# Tuning an antibody Fv against a bacterial DUF1801 domain

The target is a DUF1801 domain-containing protein from bacteria, and the sequence used here may be only one domain of it. DUF stands for "domain of unknown function". The binder is an antibody Fv, a heavy variable domain (prefix H:) paired with a light one (prefix L:).

Target sequence: MAYEQKTKVEELGVREYILGLEPERRRDDALKILEIYEQECPWPAKLWSGGMIGFGEYHYTYKTGHSGNAMRVGFAPRKPKFSIYTWLEEDERADLLARFGKHSTGVGCIYINKLADIDQEVLREMIRAAIRGMEKHYPEEK

Starting Fv, heavy then light: VH: EVQLQQSGTVLARPGTSVKMSCKASGYDFIFYSIHWVKQRPGQGLEWIGSIFPFRDIINYKQKFKGKAKLTAVTSASTAYMEVNSLTNEDSAVYYCTRGDEDDILYYWGQGTLVTVSA VL: DIQMTQTTSSLSASLGDRVTIGCRASQDNILGVNWYQQKPDGAVRLLIYYSSYLQSGVPSRFSGSGSGTHFSLTISNLEQEDIGTYFCHQQYNYRVTFGSGTKLEIK

Structure prediction before any mutation:
């Protein structure tokens, strides 16, 4: 009956992972997105299971006894797109996405084809907003 | 392993309601959407709607608004769908399915058969 | 909302054949399409995601192609286990749409 988390931090380094991506355009965009996240986040980048590049960590617990850890914000260089994991509060989301550029939304993430399609300053705003939202819902422990 | 276990076959009368369940295991329930899909005999897959528990986001295909009601009990890792005012057109297999981290519908339940007859 | 069209509703082919199933979306979507197989017993599995990427555990005789609004699924060297119904699928702004399906039978 015991639950064991499936998504875990991998030993492979983030830059090592990105340097293995193809084609060069995806690799170059991934490095730039990584730099943006690194500049906005107070935590180092870590590679999580499933090719997710995550920043920060929080602990969750279901009432059924299931628990685990997850990244606070992050992204994944997928083919042919990037998945952006910034959970935005409703009072900020519509304005940010309206200014973001070409994207699509899923239930749990935001998708972009390439960095040139979006406004990088808006991406920085989205990351900062997501960090604030995650802290509100999952404060760091002291 | 991710698993979606759906409730059993329902035989129902016209005008009544049915509530079916989709019990999830093997993952962090609140961070993934559960989608519901209808398939009438000999026909294709028709999306009904989705529920994303973390943000309490529920979406319906227009024709199912007011017809289907999606809920979730996060403490039980279980999603539910209630279909009201049953008619013969509601006789179908209903699937629940969960997306992966990018909402691709990778994991499917086994389906719940609902038969509506007088 | 997005509409997905599969013009071929059923297809009959011989073992070893190469078959192609088409799908057309009413709008361009950066996510492309995903392809699913439904076995005769009703079980559904993902085959292809983002138009052309093969899901883990799916035989390499399956492939996907296309972009924009026109997509196809190709099965090379058709096998008996490939009997079933094939659906394309797209998601856009929280909404999901399936194509009408193409039933594949082996002669």
């Amino acid at each position: 009956m015991a639950y064991e988390q499936k998504t875990k931090v991998e030993e492979l380094g983030v830059r090592e992972y990105i340097l293995g991506l193809e084609p060069e355009r995806r690799r170059d965009d991934a490095l730039k997105i990584l730099e943006i996240y690194e500049q906005e986040c107070p935590w180092p980048a870590k590679l999580w299971s499933g090719g997710m590049i995550g920043f920060g960590e929080y602990h969750y617990t279901y009432k059924t006894g299931h628990s685990g850890n997850a990244m606070r914000v992050g992204f994944a260089p997928r083919k042919p797109k990037f998945s952006i994991y910034t959970w935005l509060e409703e009072d900020e989301r519509a304005d940010l996405l309206a200014r973001f550029g070409k994207h699509s939304t899923g239930v749990g993430c935001i998708y972009i084809n390439k960095l040139a399609d979006i406004d990088q300053e808006v991406l920085r705003e989205m990351i900062r907003a997501a960090i604030r939202g995650m802290e509100k819902h999952y404060p760091e422990e002291k | 392993e991710v698993q979606l276990q759906q409730s059993g076959t329902v035989l129902a009368r016209p005008g009544t309601s049915v509530k079916m369940s989709c019990k999830a295991s093997g993952y962090d329930f609140i961070f993934y959407s559960i989608h519901w899909v209808k398939q009438r005999p000999g026909q294709g897959l028709e999306w009904i709607g989705s529920i994303f528990p973390f943000r309490d986001i529920i979406n319906y295909k227009q024709k199912f608004k007011g017809k289907a009601k999606l809920t979730a009990v996060t403490s039980a890792s279980t999603a539910y769908m209630e279909v009201n005012s049953l008619t013969n057109e509601d006789s179908a297999v209903y699937y629940c399915t969960r997306g992966d981290e990018d909402d691709i519908l990778y994991y499917w339940g086994q389906g719940t058969l609902v038969t509506v007859s007088a | 909302d997005i509409q997905m069209t599969q013009t071929t509703s059923s297809l009959s082919a011989s073992l070893g054949d190469r078959v192609t199933i088409g799908c057309r979306a009413s709008q361009d979507n950066i996510l492309g399409v995903n392809w699913y197989q439904q076995k005769p017993d009703g079980a559904v599995r993902l085959l292809i995601y983002y138009s052309s990427y093969l899901q883990s555990g799916v035989p390499s005789r399956f492939s996907g192609s296309g972009s924009g609004t026109h997509f196809s699924l190709t099965i090379s060297n058709l096998e008996q286990e490939d009997i079933g119904t094939y659906f394309c699928h797209q998601q856009y702004n929280y909404r999901v749409t399936f194509g009408s399906g193409t039933k594949l039978e082996i002669k």

Residues are numbered sequentially along each chain as shown, not by an antibody scheme. All structures and binding effects on this page are computed; none is measured.

In the starting model, the heavy chain's first two CDRs lie against an aromatic patch on the target: the strand residues Tyr58, Tyr60 and Tyr62, with Trp87 close by. CDR-H3 reaches a basic patch around target Arg78 and Lys81, where H:Asp102 makes salt bridges. The light chain covers target Lys79, Pro80 and Lys81, the strand around Tyr111, and the loop near Val107. The site is therefore part aromatic, part positively charged. Each variant below is built on the current lead, which at first is the starting Fv.

## 1. H:Asp28→Tyr

H:Asp28 sits in CDR-H1. In the current lead it packs against target Tyr60 and hydrogen-bonds to target Tyr62, through its backbone as well as its side chain. The mutation swaps a small acid for a large aromatic.

For H:Asp28→Tyr, the model expects binding to fall, and the starting Fv stays the lead. The new tyrosine has no reliably modelled position, so its contacts cannot be read. A likely reason is that the bulkier ring does not replace the acid's polar link to Tyr62.

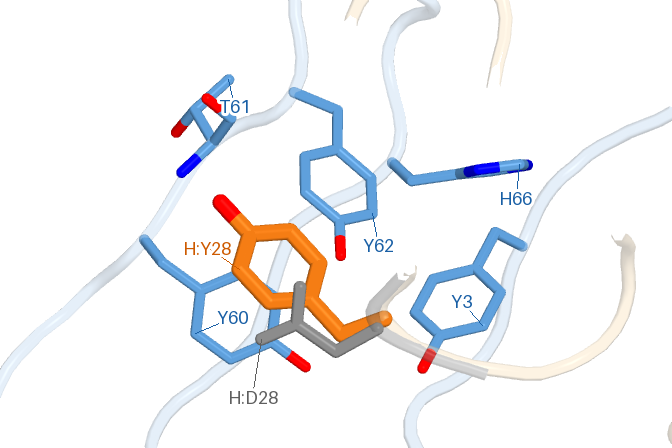
H:Asp28→Tyr laid onto the earlier design's pose, with the old side chain gray, the new one orange and target residues, including Tyr60 and Tyr62, blue. Here and below, any dashes link polar atoms that lie close in one sampled model; the description keeps to bonds found in a majority of the models.

## 2. H:Gly26→Ile

H:Gly26 is also in CDR-H1, at the margin of the interface, where it only grazes target Tyr3 and Lys6. Isoleucine adds a greasy, branched side chain.

The predicted binding call for H:Gly26→Ile against the target is no change, so the lead stays as it is. The isoleucine finds no lasting partner on the target, while L:Tyr50 picks up packing on target Lys79. A side chain that meets nothing on the target probably has little to add.

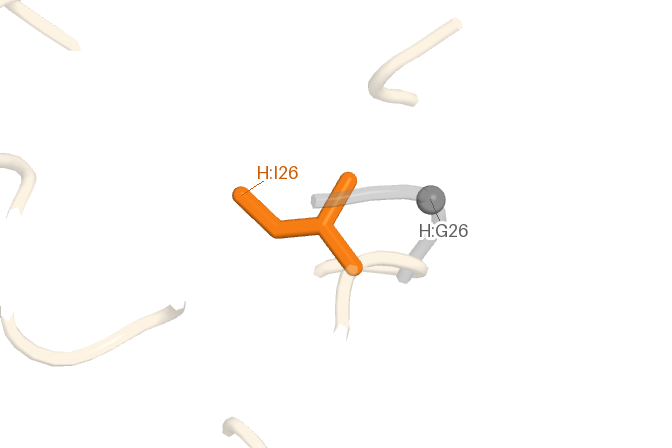
H:Gly26→Ile, with the old binder laid onto the new pose; no target residue is close enough to be drawn.

## 3. L:Tyr94→Gly

L:Tyr94, in CDR-L3, hydrogen-bonds to target Arg93 and packs on both Arg93 and Val107. Glycine removes the whole side chain.

For this binder, L:Tyr94→Gly is predicted to help binding, and the variant becomes the current lead. Glycine keeps only slight contact with target Gly106 and Val107. The lost contacts alone would suggest the opposite result; relief of crowding by the large ring is one possible explanation, but the model does not show it directly.

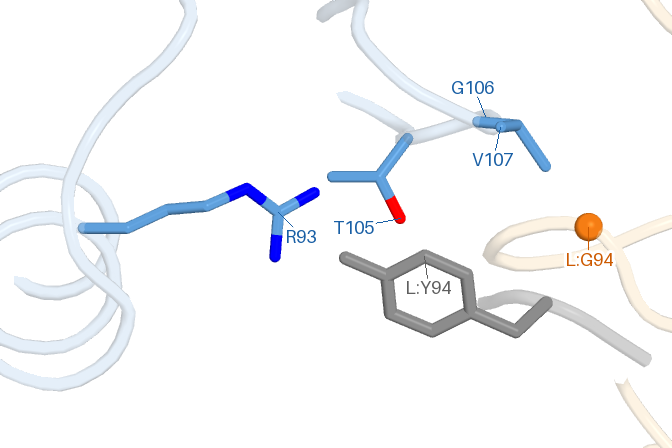
L:Tyr94→Gly, with target residues Arg93, Thr105, Gly106 and Val107.

## 4. H:Arg55→Tyr with H:Leu105→Gly

This variant carries two mutations. H:Arg55, in CDR-H2, packs on target Trp87, and tyrosine puts an aromatic ring in its place. H:Leu105, in CDR-H3, has no steady contact with the target, and glycine removes its side chain.

With both mutations installed, the binder is expected to prove a superior binder, and the pair is carried forward. H:Tyr55 packs on target Trp87 and Gly108, while H:Gly105 still touches nothing. The pose shifts: H:Phe31 gains target Thr7, H:Phe54 gains Ala70 and H:Asn59 gains Val107, while L:Ile30 gives up packing on Ser104, Tyr111 and Ile112. An aromatic side chain plausibly suits the surface near Trp87, but the two mutations are never separated, so neither earns the credit alone.

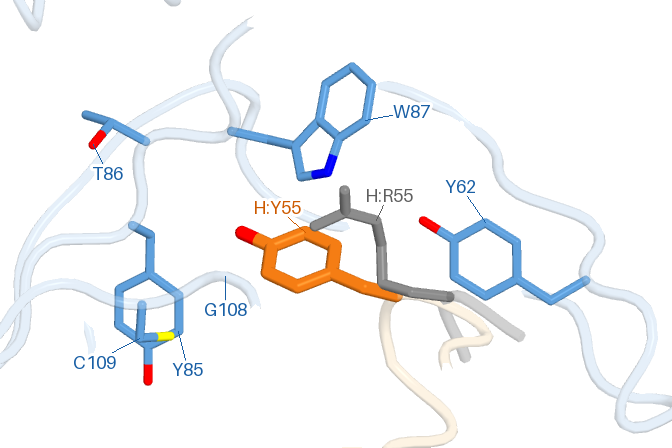
H:Arg55→Tyr, with target residues including Trp87 and Gly108.

## 5. H:Asp100→Phe

H:Asp100, in CDR-H3, packs on target Lys81, and its backbone hydrogen-bonds to target Tyr111. Phenylalanine replaces the acid with a large hydrophobic ring.

For H:Asp100→Phe, the model expects binding to rise, and this variant becomes the current lead. H:Phe100 itself comes only marginally near target Arg78. The pose shifts again: H:Asp102 forms a salt bridge with Lys81, H:Phe54 packs on Tyr60, and H:Tyr55 trades Trp87 for Val107. H:Asp28 loses a hydrogen bond to Thr7, and H:Ile30 loses Tyr60. The gain may come from this rearrangement, with a neighboring acid now serving the lysine, rather than from the new ring's own contacts.

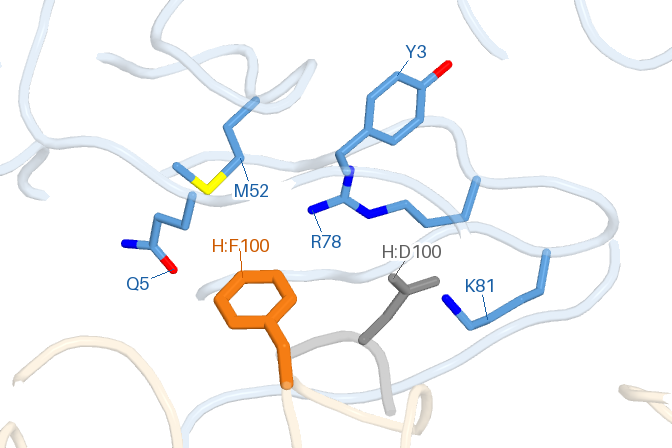
H:Asp100→Phe, with target residues including Arg78 and Lys81.

## 6. H:Ile30→Gln

H:Ile30, in CDR-H1, packs on target Tyr62. Glutamine is similar in reach but polar.

The predicted binding call for H:Ile30→Gln against the target is no change, and the lead keeps its isoleucine. H:Gln30 leaves Tyr62 and only skims target Tyr60. The hydrophobic contact at this spot is probably worth little by itself.

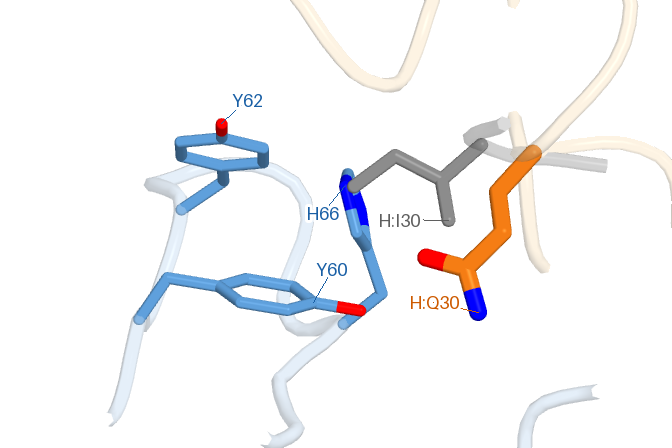
H:Ile30→Gln, with target residues Tyr60, Tyr62 and His66.

## 7. H:Ile104→Asp

H:Ile104 lies in CDR-H3 without steady contact with the target. Aspartate replaces its hydrophobic side chain with a charged one.

For this binder, H:Ile104→Asp is predicted to hinder binding badly, and the lead is unchanged. H:Asp104 makes no steady target contact either, but the surroundings change: H:Glu101 loses its salt bridge with target Arg78, H:Tyr55 loses Val107 and H:Phe31 loses Gln5. H:Asp28 gains contact with Thr7, and H:Ile30 with Tyr60. A charge where a greasy residue stood may disturb the loop that presents H:Glu101.

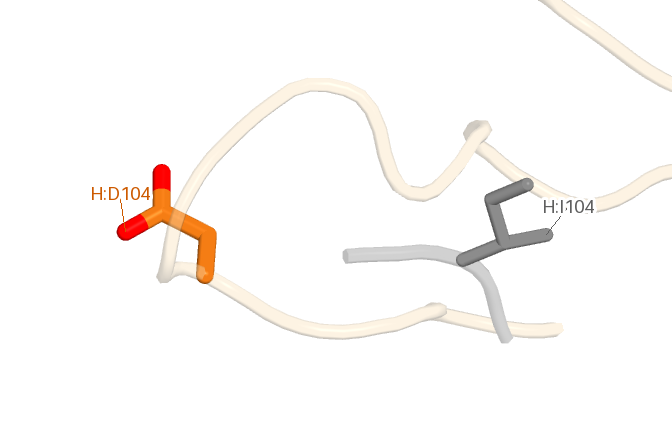
H:Ile104→Asp, with the old binder laid onto the new pose; no target residue is close enough to be drawn.

## 8. H:Asp56→Gly with L:Gln91→Leu

Two mutations are made together, one in CDR-H2 and one in CDR-L3. Neither H:Asp56 nor L:Gln91 has steady contact with the target. The first mutation removes a charged side chain; the second exchanges a polar one for a hydrophobic one.

With both installed, the binder is predicted to prove a far inferior binder, and neither is kept. H:Gly56 touches nothing, L:Leu91 only brushes target Thr105 and Gly106, and H:Phe31 loses its packing on Gln5. These modest changes do not explain so large a drop, nor do they show which mutation is responsible.

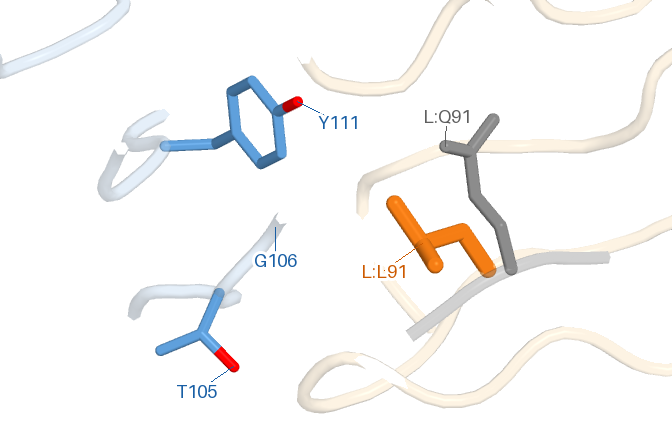
L:Gln91→Leu, with target residues Thr105, Gly106 and Tyr111.

## 9. H:Phe29→Ser

H:Phe29 is in CDR-H1 and, in the current lead, makes no steady contact with the target. Serine is much smaller and polar.

For H:Phe29→Ser, the model expects binding to fall steeply, so the phenylalanine stays. H:Ser29 has only a faint contact with target Met52. The pose shifts: H:Ile30 loses Tyr62, and H:Phe31 leaves Gln5 and Thr7 for Met52 and Met71. The large aromatic side chain probably helps hold CDR-H1 in shape, a role serine is too small to fill.

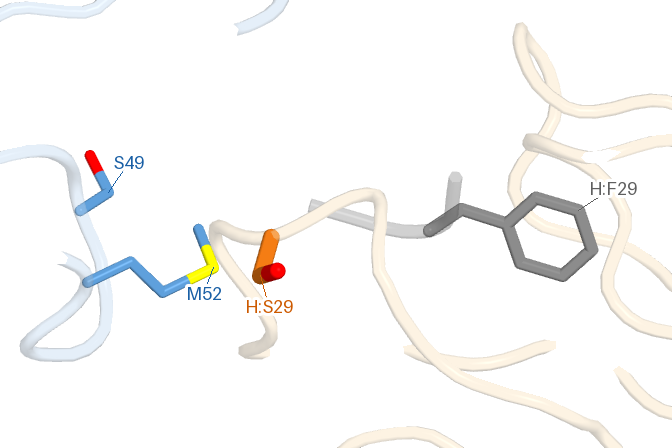
H:Phe29→Ser, with the old binder laid onto the new pose and target residues Ser49 and Met52.

## 10. H:Gly26→Arg with H:Tyr106→Met

This variant pairs a CDR-H1 mutation with one in CDR-H3. Neither H:Gly26 nor H:Tyr106 steadily touches the target in the current lead. Arginine brings length and positive charge; methionine replaces an aromatic ring with a flexible chain.

The predicted binding call for the pair against the target is a loss, and the lead stands. Both new residues remain without steady target contact, and the one gain is a hydrogen bond from the backbone of L:Ile30 to target Asn113. The contacts do not account for the loss or divide it between the two mutations.

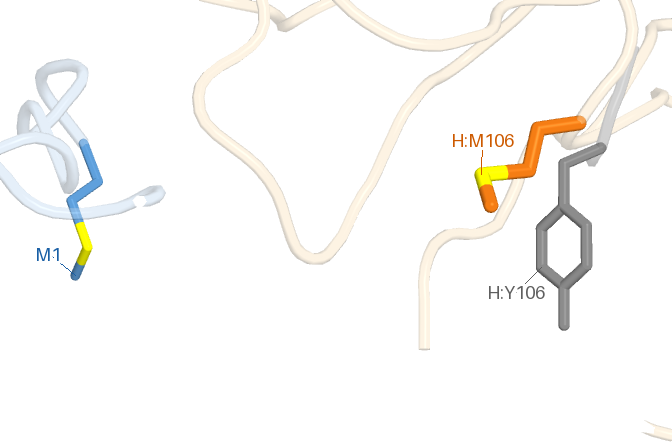
H:Tyr106→Met, with target residue Met1.

## 11. H:Asp102→Met

H:Asp102, in CDR-H3, packs on target Lys81 and Tyr111, makes a salt bridge with Lys81, and hydrogen-bonds to Tyr111 through its backbone. Methionine cannot form the salt bridge.

For this binder, H:Asp102→Met is predicted to be binding-neutral, and the aspartate remains in the lead. H:Met102 packs on target Arg78, Lys81 and Tyr111. L:Ile30 gains a backbone hydrogen bond to Lys81, while L:Tyr50 loses its hydrogen bond to Asn113. The methionine's hydrophobic packing may roughly offset the lost charge pairing.

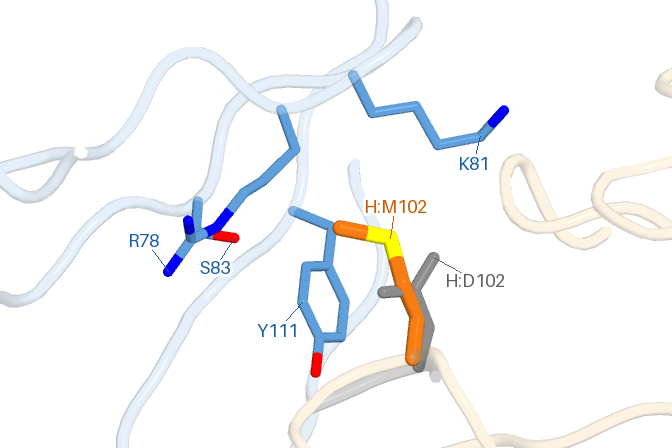
H:Asp102→Met, with target residues Arg78, Lys81, Ser83 and Tyr111.

## 12. L:Tyr50→Arg

L:Tyr50, in CDR-L2, packs on target Pro80 and Lys81 and hydrogen-bonds to Asn113. Arginine trades the ring for a long, positively charged chain.

With L:Tyr50→Arg installed, the binder is expected to prove a far inferior binder, and the tyrosine is retained. The arginine's position is not modelled reliably, so no new contacts can be claimed. Repulsion between its positive charge and nearby target Lys79 and Lys81 is a likely reason.

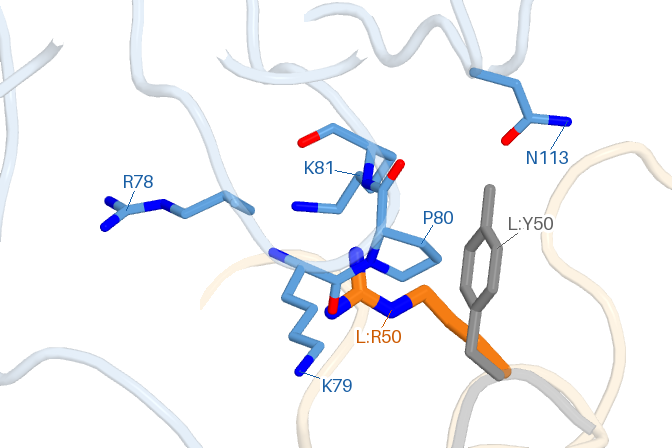
L:Tyr50→Arg laid onto the earlier design's pose, with target residues including Pro80, Lys81 and Asn113.

## 13. H:Phe52→Tyr

H:Phe52, in CDR-H2, packs on target Val107. Tyrosine keeps the ring and adds a hydroxyl group.

For H:Phe52→Tyr, the model expects binding to hold, and the lead keeps phenylalanine. H:Tyr52 still packs on Val107. Elsewhere, the backbone of L:Asn29 gains a hydrogen bond to target Ser104, and H:Phe31 loses Gln5. The shared aromatic ring probably explains why so little changes.

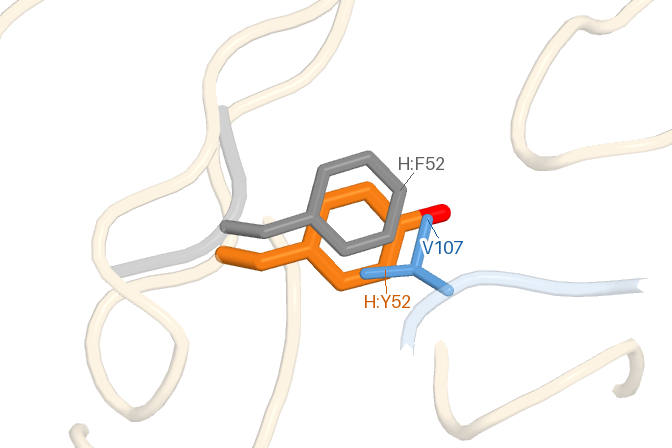
H:Phe52→Tyr, with target residue Val107.

## 14. H:Tyr106→Arg

H:Tyr106, in CDR-H3, has no steady contact with the target. Here it is replaced alone, by a long, positively charged residue.

The predicted binding call for H:Tyr106→Arg against the target is a large loss, and the mutation is dropped. H:Arg106 does not steadily touch the target either. H:Glu101 and H:Asp102 both lose their packing on target Tyr111, and H:Asp102 also loses its backbone hydrogen bond there, while H:Asp28 gains contacts with Gln5 and Thr7. The added charge may disturb how CDR-H3 is presented.

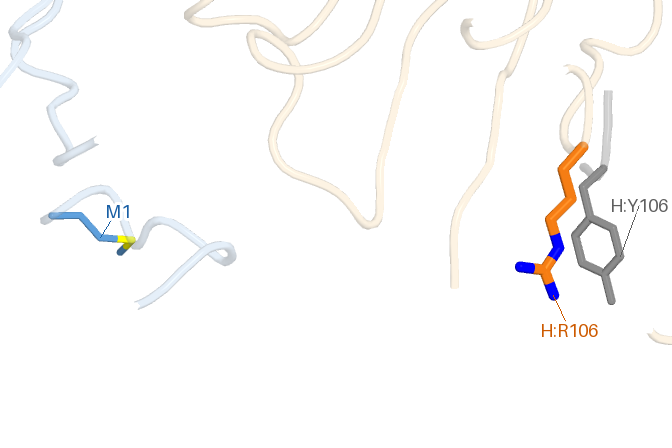
H:Tyr106→Arg, with target residue Met1.

## The final design

The overall best is the lead from variant 5. It carries L:Tyr94→Gly, H:Arg55→Tyr, H:Leu105→Gly and H:Asp100→Phe, and is predicted to bind far better than the starting Fv. Confidence in its modelled interface is moderate.

Final Fv, heavy then light: VH: EVQLQQSGTVLARPGTSVKMSCKASGYDFIFYSIHWVKQRPGQGLEWIGSIFPFYDIINYKQKFKGKAKLTAVTSASTAYMEVNSLTNEDSAVYYCTRGFEDDIGYYWGQGTLVTVSA VL: DIQMTQTTSSLSASLGDRVTIGCRASQDNILGVNWYQQKPDGAVRLLIYYSSYLQSGVPSRFSGSGSGTHFSLTISNLEQEDIGTYFCHQQYNGRVTFGSGTKLEIK

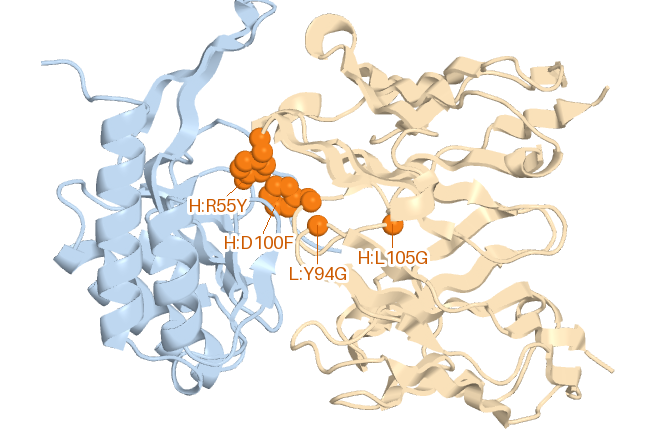
The whole final complex, with the target pale blue, the binder pale orange and the side chains that differ from the start shown as orange spheres.

## What this target wants from a binder

The predictions favor an acid facing the basic patch. In the final model, H:Glu101 makes salt bridges with target Arg78 and Lys81, though no variant tests it directly. Beside it, position H:102 accepts aspartate or methionine, so an acid is not essential there.

Around target Val107 and Gly108, aromatic side chains look suitable. H:52 tolerates phenylalanine or tyrosine, and H:Tyr55 fits, although its benefit is shared with H:Leu105→Gly. L:94 does better as glycine than as tyrosine, so more aromatic bulk is not always better. Against target Pro80 and Lys81, L:Tyr50 is worth keeping, and a positive charge there is best avoided.

Some positions matter without steady target contact. The predictions favor a large aromatic at H:29 over serine, a hydrophobic residue at H:104 over aspartate, and tyrosine at H:106 over arginine. Phenylalanine at H:100 helps, though its own contacts do not show why. H:30 is tolerant, while tyrosine at H:28 is unfavorable in the starting Fv. The losses from H:Asp56→Gly with L:Gln91→Leu, and from H:Gly26→Arg with H:Tyr106→Met, remain unassigned within each pair.